# A minibinder against a fungal ferroxidase

Target, a ferroxidase from Agaricomycotina (possibly a single domain): MNPSPLSAEDYHKLSDRAMDNILESLEEAIDAGVGRNAEEGWESGVLTLSCGPHGTYVLNKQPPNQQIWLSSPLSGPKRYDYSLGVWFYTRDGSTLKQLMEAELAELAGESVGVWVERR

Starting binder, 66 residues: GEEEEEEELREAYSELMEAYMEAAEENPENRAKAHKEFVKAVEELKRKGSPDSPYFYAKILEILRQ

Structure prediction before any mutation:
């Protein structure tokens, strides 16, 4: 499956939406008391989520590749492409939403909803 | 100006991430080491406006060589 080419404007619109949705999801979870000692951060196209002893997630926009890159303390690096309405990982077809929800649920011991493409 | 400083920060984060990705993808056995060094560099960039680049890149090269 090949990712669809995007205009630079569409890439930034879609990737900014994803990052904003993820950030808001994390803020809501932390405000609700999910994930003790968790702290999110945003600066210059980079989203961080510190999970205390579990490590830190880093998501970064990568405009030259039209991708979102993830460094997970659990599963390592992932490069997400946009196609058919989702940010997906080409190697296994999983989505950014799926990875975030699965790993955060494992760390928090309860479901964590993460909006990515849509609220 | 402020726009130029913001773009420089974006580029700095992107460069750190690129080095991390290469090391972690090339040597999956050592991805945890690469991740830890990357997080240190990211946090230093956030706090100080610049990372300890010689240290970070030396550690990344060490991982790539393994």
């Amino acid at each position: 499956m090949n990712p669809s080419p995007l205009s630079a404007e569409d890439y930034h619109k879609l990737s900014d939406r994803a990052m904003d949705n993820i950030l808001e999801s994390l803020e809501e979870a932390i405000d609700a008391g999910v994930g003790r000692n968790a702290e999110e951060g945003w600066e210059s196209g980079v989203l961080t989520l510190s999970c205390g002893p579990h490590g830190t997630y880093v998501l970064n926009k990568q405009p030259p590749n039209q991708q979102i890159w993830l460094s997970s303390p659990l599963s390592g690096p992932k490069r997400y492409d946009y196609s058919l309405g989702v940010w997906f990982y080409t190697r296994d077809g999983s989505t950014l939403k799926q990875l975030m929800e699965a790993e955060l649920a494992e760390l928090a011991g309860e479901s964590v909803g993460v909006w990515v493409e849509r609220r | 100006g402020e726009e130029e400083e913001e773009e420089e920060l974006r580029e700095a984060y992107s460069e750190l991430m690129e080095a991390y990705m290469e090391a972690a993808e090339e040597n999956p056995e050592n991805r945890a080491k690469a991740h830890k060094e990357f997080v240190k560099a990211v946090e230093e960039l956030k706090r100080k406006g610049s990372p300890d680049s010689p240290y970070f890149y030396a550690k990344i090269l060490e991982i790539l060589r393994q």

The site was a face of the target's strands and their adjoining loops. Binder helix 1 ran from target S44, across V58 and W69, to P77 and R79, while helix 2 lay against target T48, T56 and S71. All structures and binding effects here were computed rather than measured, and may be mistaken.

Each step mutated the parent sequence, the best binder up to that point, and was compared with it.

## Polar contacts of both helices

Step 1 combined S14N, Y20L and E25W, and ranked far worse. No reliable binding pose emerged. The mutations removed the hydroxyl that Y20 hydrogen-bonded to target S71 and the charge that E25 paired with target R79, so the cost could not be assigned to any one of them.

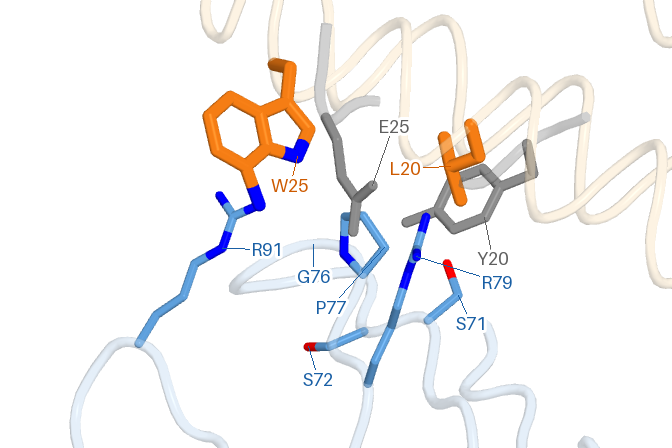
Y20L and E25W near target S71, P77 and R79, with old side chains gray, new ones orange and target residues blue. The close-ups each come from a single predicted structure, whose polar contacts are dashed; some don't hold up in repeat predictions, and the text doesn't count them.

Step 2, E25R alone, gave a much poorer predicted binder. Its placement on the target was uncertain. Arginine replaced the acidic partner of target R79 with a like charge, probably turning attraction into repulsion.

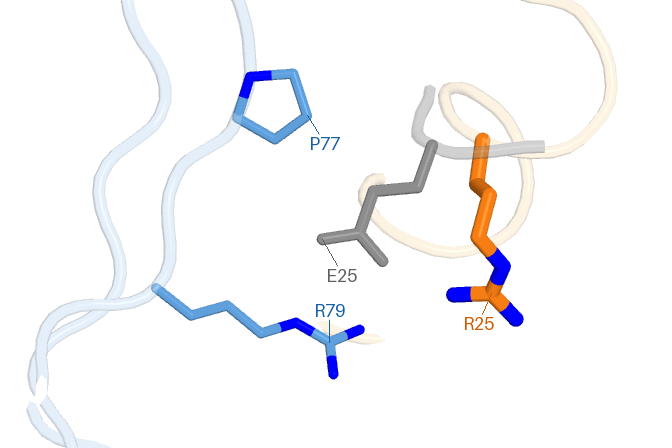
E25R beside target P77 and R79.

With K46E in step 3, computed binding went down sharply. The lysine had hydrogen-bonded to target T48, and the mutant had no dependable pose. Glutamate cannot donate that bond in its charged form, and may also have been repelled by target E43 nearby.

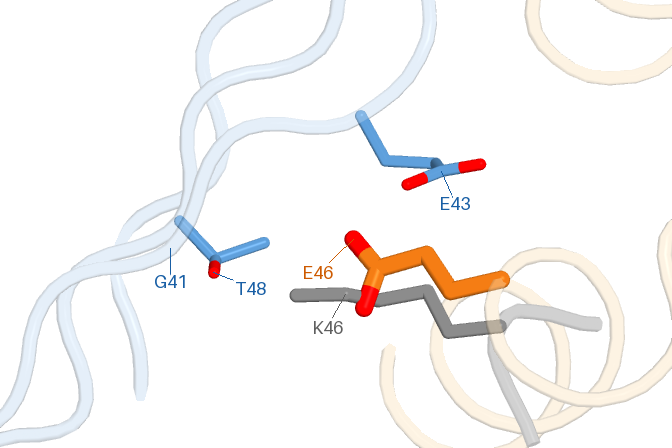
K46E with target G41, E43 and T48.

## Helix 1 and the W69–P77 surface

Step 4 introduced E18L, which was predicted to stabilize the complex. Both side chains rested on target W69, but leucine plausibly suited the indole ring better, covering it without bringing a charge that needs water. Binder M17 also gained contact with target N60. This design became the parent sequence.

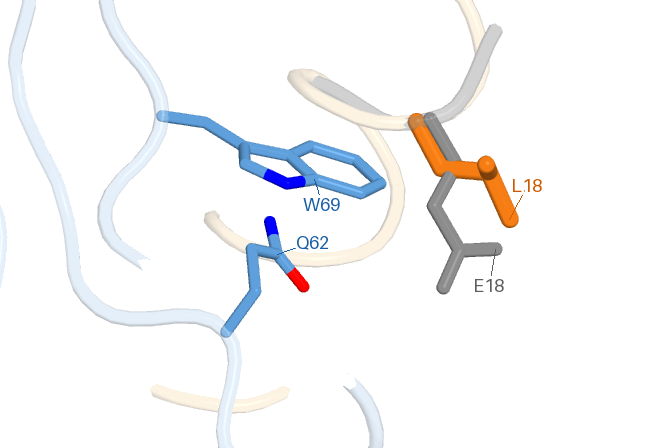
E18L next to target W69 and Q62.

Y20F, in step 5, ranked much worse. Phenylalanine still lay against target S71 and P77 but could not hydrogen-bond to the serine, which suggested that the ring alone was not enough. Binder E25 also lost contact with target P77, and binder R31 its packing against target S75.

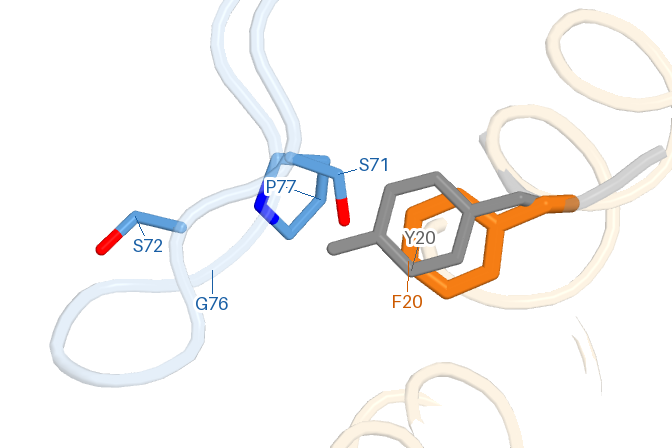
Y20F against target S71 and P77.

In step 6, M21L, E25Q and V39R together were predicted to destabilize the complex greatly. No pose could be trusted. In the parent sequence, M21 had spanned target W69, P77 and R79, E25 had supplied the salt bridge, and V39 had touched target T56. Branching, lost charge or added bulk could each have contributed.

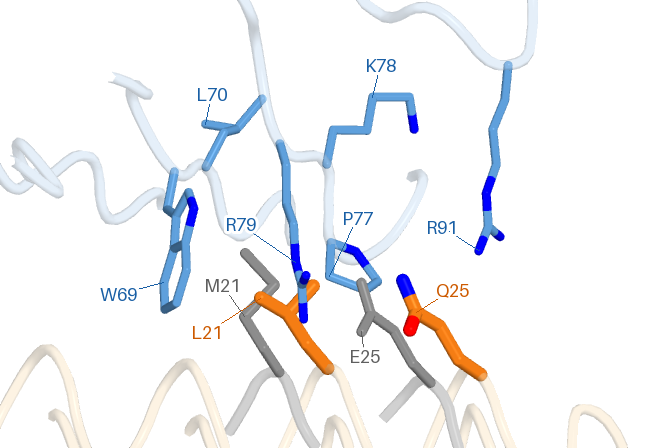
M21L and E25Q near target W69, P77 and R79.

## Helix 1 from the S44 loop to R79

Step 7 tested E6H, and computed binding fell steeply. Glutamate had packed against target S44 and hydrogen-bonded to it, whereas histidine only grazed it. A new backbone hydrogen bond between binder S14 and target Q62 apparently did not make up for loosening this end of the helix.

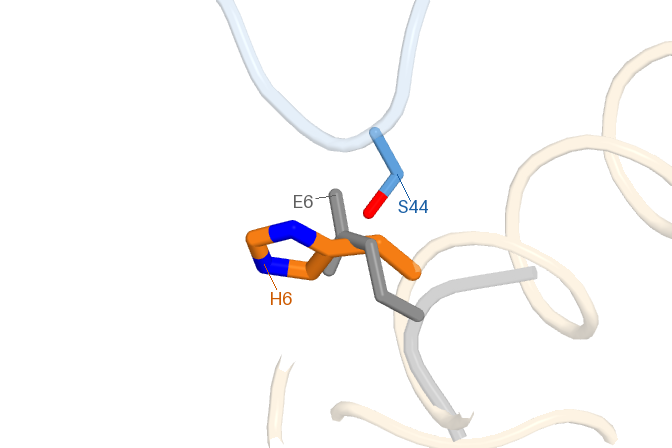
E6H beside target S44.

The R10E, Y20A and M21F mutant of step 8 was a far poorer predicted binder. It lacked a credible pose. R10 had touched target S44, while Y20 and M21 had shared target P77. Given step 5, removing the tyrosine might have been enough, though the mutations were not separated.

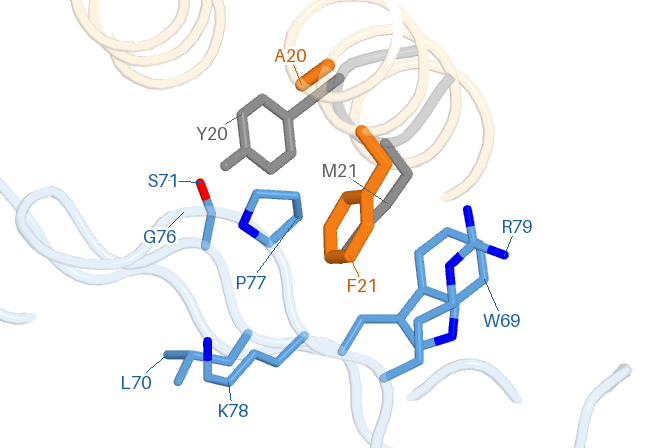
M21F and Y20A around target W69, S71 and P77.

Step 9 brought together Y13K, S14T and E25Q, and ranked far below the parent sequence. The binder could not be placed with confidence. It had given up an aromatic ring on target S44 and V46, gained a branch near target N60, and lost the charge facing target R79.

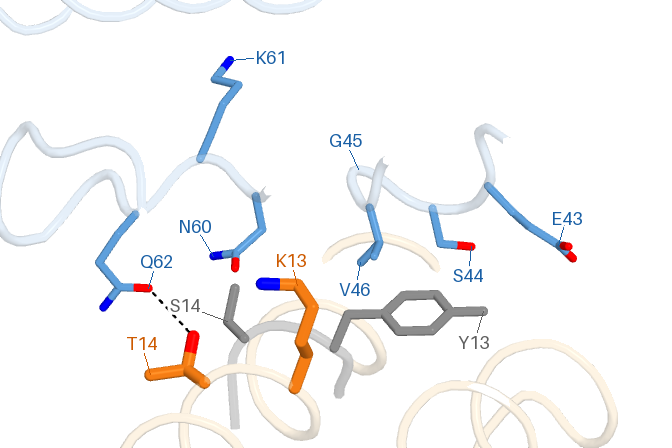
Y13K and S14T near target S44, V46, N60 and Q62.

S14I alone, in step 10, was predicted to destabilize the complex severely. Serine had only brushed target N60, K61 and Q62, yet isoleucine left no convincing pose. This polar patch may have had little room for a larger, nonpolar side chain.

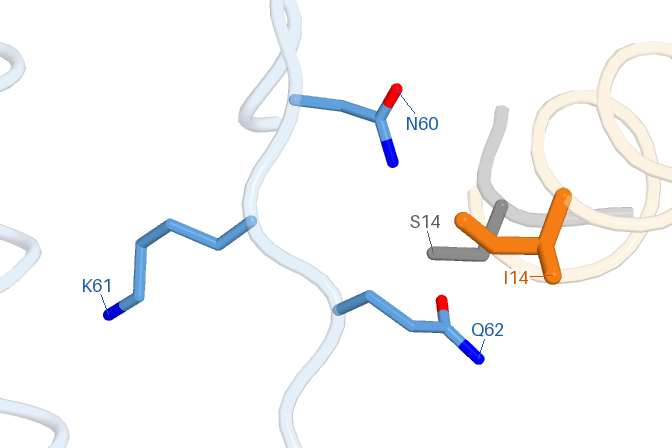
S14I facing target N60, K61 and Q62.

For M17F, R31M and S53N in step 11, computed binding went down. F17 kept target W69 but exchanged V58 and N60 for L70, P77 and R79. M31 could not make arginine's hydrogen bonds to the backbone of target L74 and S75, and binder loop position 53 had no steady contact before or after. Binder E25 gained a salt bridge to target R91, but E6 and R10 left target S44.

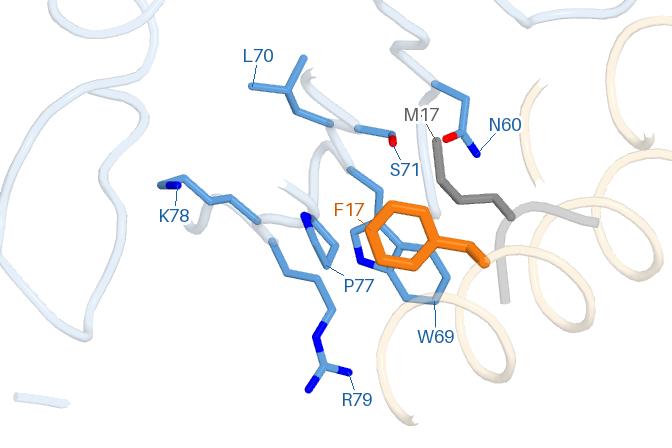
M17F among target N60, W69, L70, P77 and R79.

Step 12, Y13S, ranked much worse. Serine hydrogen-bonded to target N60 but no longer covered target S44 and V46. Binder R10 moved toward target K61 and P63, and the hydrogen bonds from binder E6 and Y20 disappeared. The ring had probably helped seat the whole helix.

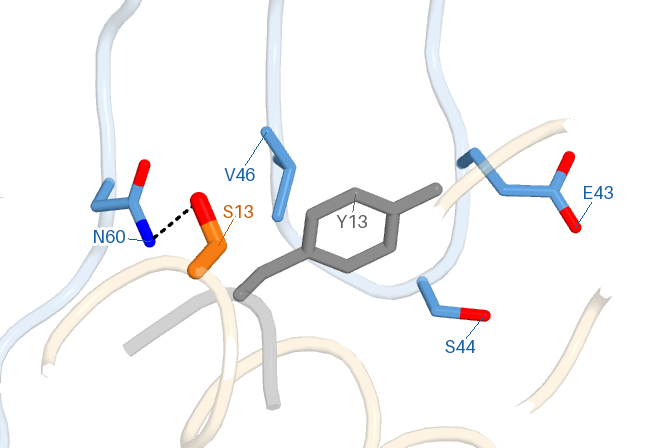
Y13S with target S44, V46 and N60.

R10K, S14Y and M21I made step 13 a far poorer predicted binder. The pose shifted: K10 formed a salt bridge with target E43, Y14 reached target N60 and the K61 backbone, and I21 kept methionine's partners. Binder E6 and Y13 left target S44, however, and binder E7 came close to the like charge of target E43. The bulk of Y14 may have displaced the helix.

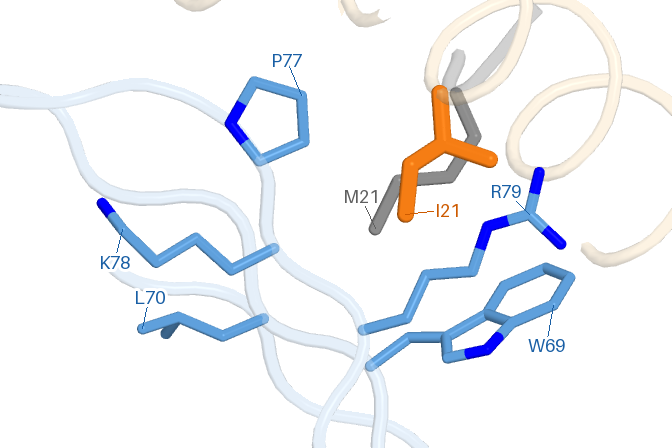
M21I against target W69, P77 and R79.

Step 14 combined L9F, Y20A and E25W, and computed binding dropped a long way. In a shifted pose, F9 and A20 had no steady target contact, while W25 lay along the target loop from P73 to P77. Binder E15 took over the salt bridge to target R79, but the hold of binder E6 and Y13 on target S44 was gone.

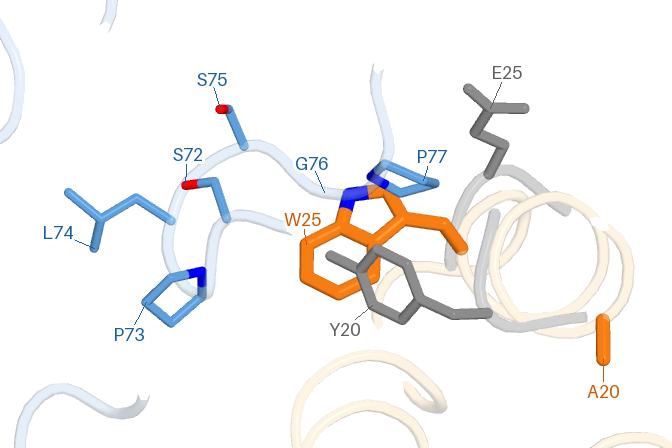
E25W and Y20A near target P73, S75, G76 and P77, with the old binder laid onto the new pose.

## Both helices around S71 and P77

In step 15, M21F, R31Y and F38N were predicted to destabilize the complex strongly. F21 added contact with target K78, and Y31 hydrogen-bonded to the target backbone at S72 instead of L74 and S75. N38 hardly reached target S71, where phenylalanine had covered both it and V58. Binder M17 also left V58, so uncovering this hydrophobic spot was one plausible cause.

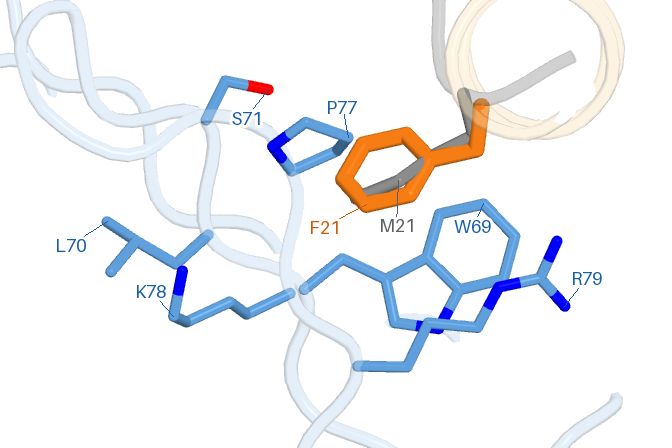
M21F near target W69, P77, K78 and R79.

## The two ends of helix 1

Step 16, with E6D, M21R and A24D, ranked far worse. No dependable pose was found. The acid that had reached target S44 was shorter, and charges replaced both nonpolar residues that had met target P77, including an arginine where methionine had touched target R79. Any of these could have mattered.

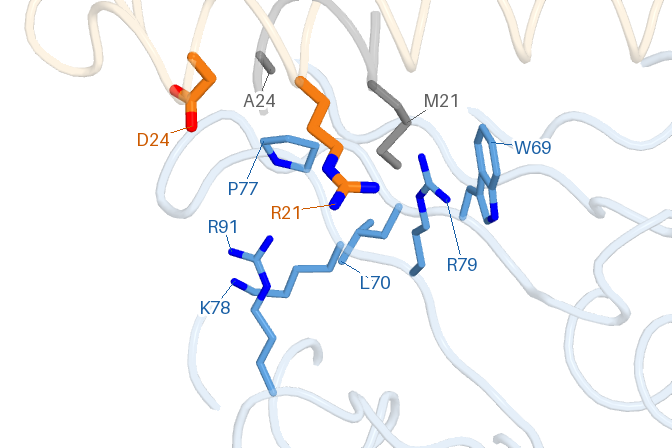
M21R and A24D near target W69, P77 and R79.

R10E, E25D and L45V in step 17 gave a better predicted binder. E10 kept contact with target S44 and added G45. D25 lost target P77 but preserved the salt bridge to R79, and binder position 45 still had no steady target contact. Elsewhere, binder S14 gained a backbone hydrogen bond to target Q62 and M17 reached target L70, while R31 let go of target S75. No single mutation could be credited, and all were carried into the new parent sequence.

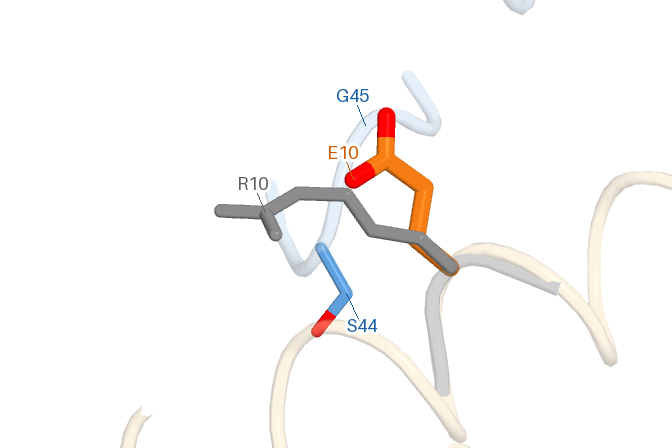
R10E beside target S44 and G45.

With Y13F in step 18, computed binding was essentially unchanged. Phenylalanine kept target S44 and V46 and added E43, while binder M17 lost target S71. Together with Y13S, this suggested that the ring mattered here and its hydroxyl did not. The parent sequence was retained.

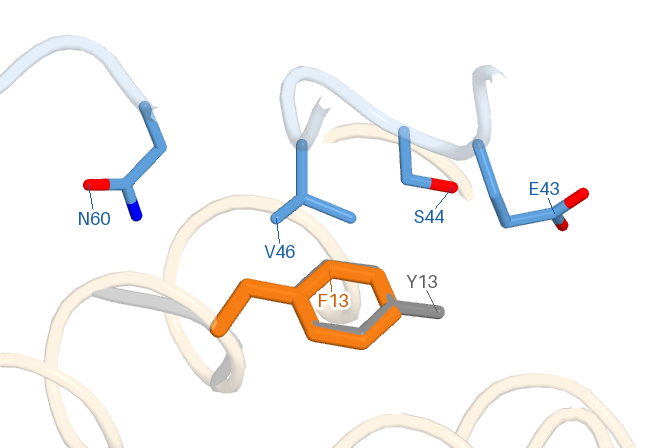
Y13F against target E43, S44 and V46.

## The complete interface

The best design came from step 17 and carried R10E, E18L, E25D and L45V. It ranked far better than the start, with a confidently predicted interface.

Final sequence: GEEEEEEELEEAYSELMLAYMEAADENPENRAKAHKEFVKAVEEVKRKGSPDSPYFYAKILEILRQ

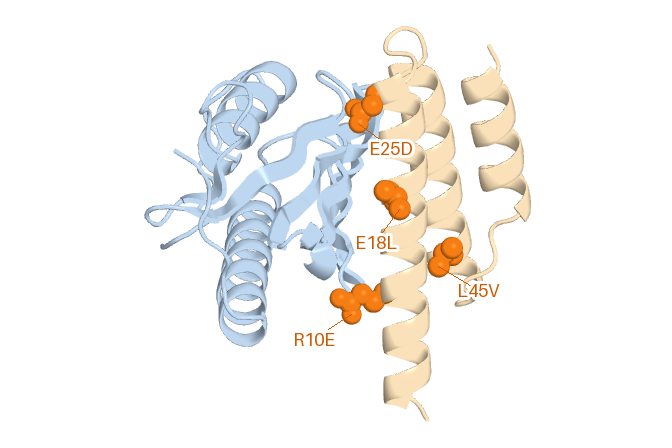
The final complex, with the target pale blue, the binder pale orange and side chains that differ from the start as orange spheres.

The predictions favored nonpolar cover over the middle of the site, with leucine at binder position 18 on target W69. Binder M17, M21 and F38 completed that cover over target V58, W69 and P77, although they were only ever mutated in combination. Binder position 13 called for an aromatic ring on target S44 and V46, while position 20 called for tyrosine, with its hydroxyl directed at target S71.

Around this center, the predictions favored binder E6 at target S44, a small serine at position 14, an acid at position 25 facing target R79, and K46 at target T48. Binder H35 hydrogen-bonded to target S71 and the T56 backbone but went untested. The changes to avoid were reversing the charge at binder position 25 or 46, enlarging position 14, and removing the ring at 13 or the hydrogen-bonding groups at 6 and 20.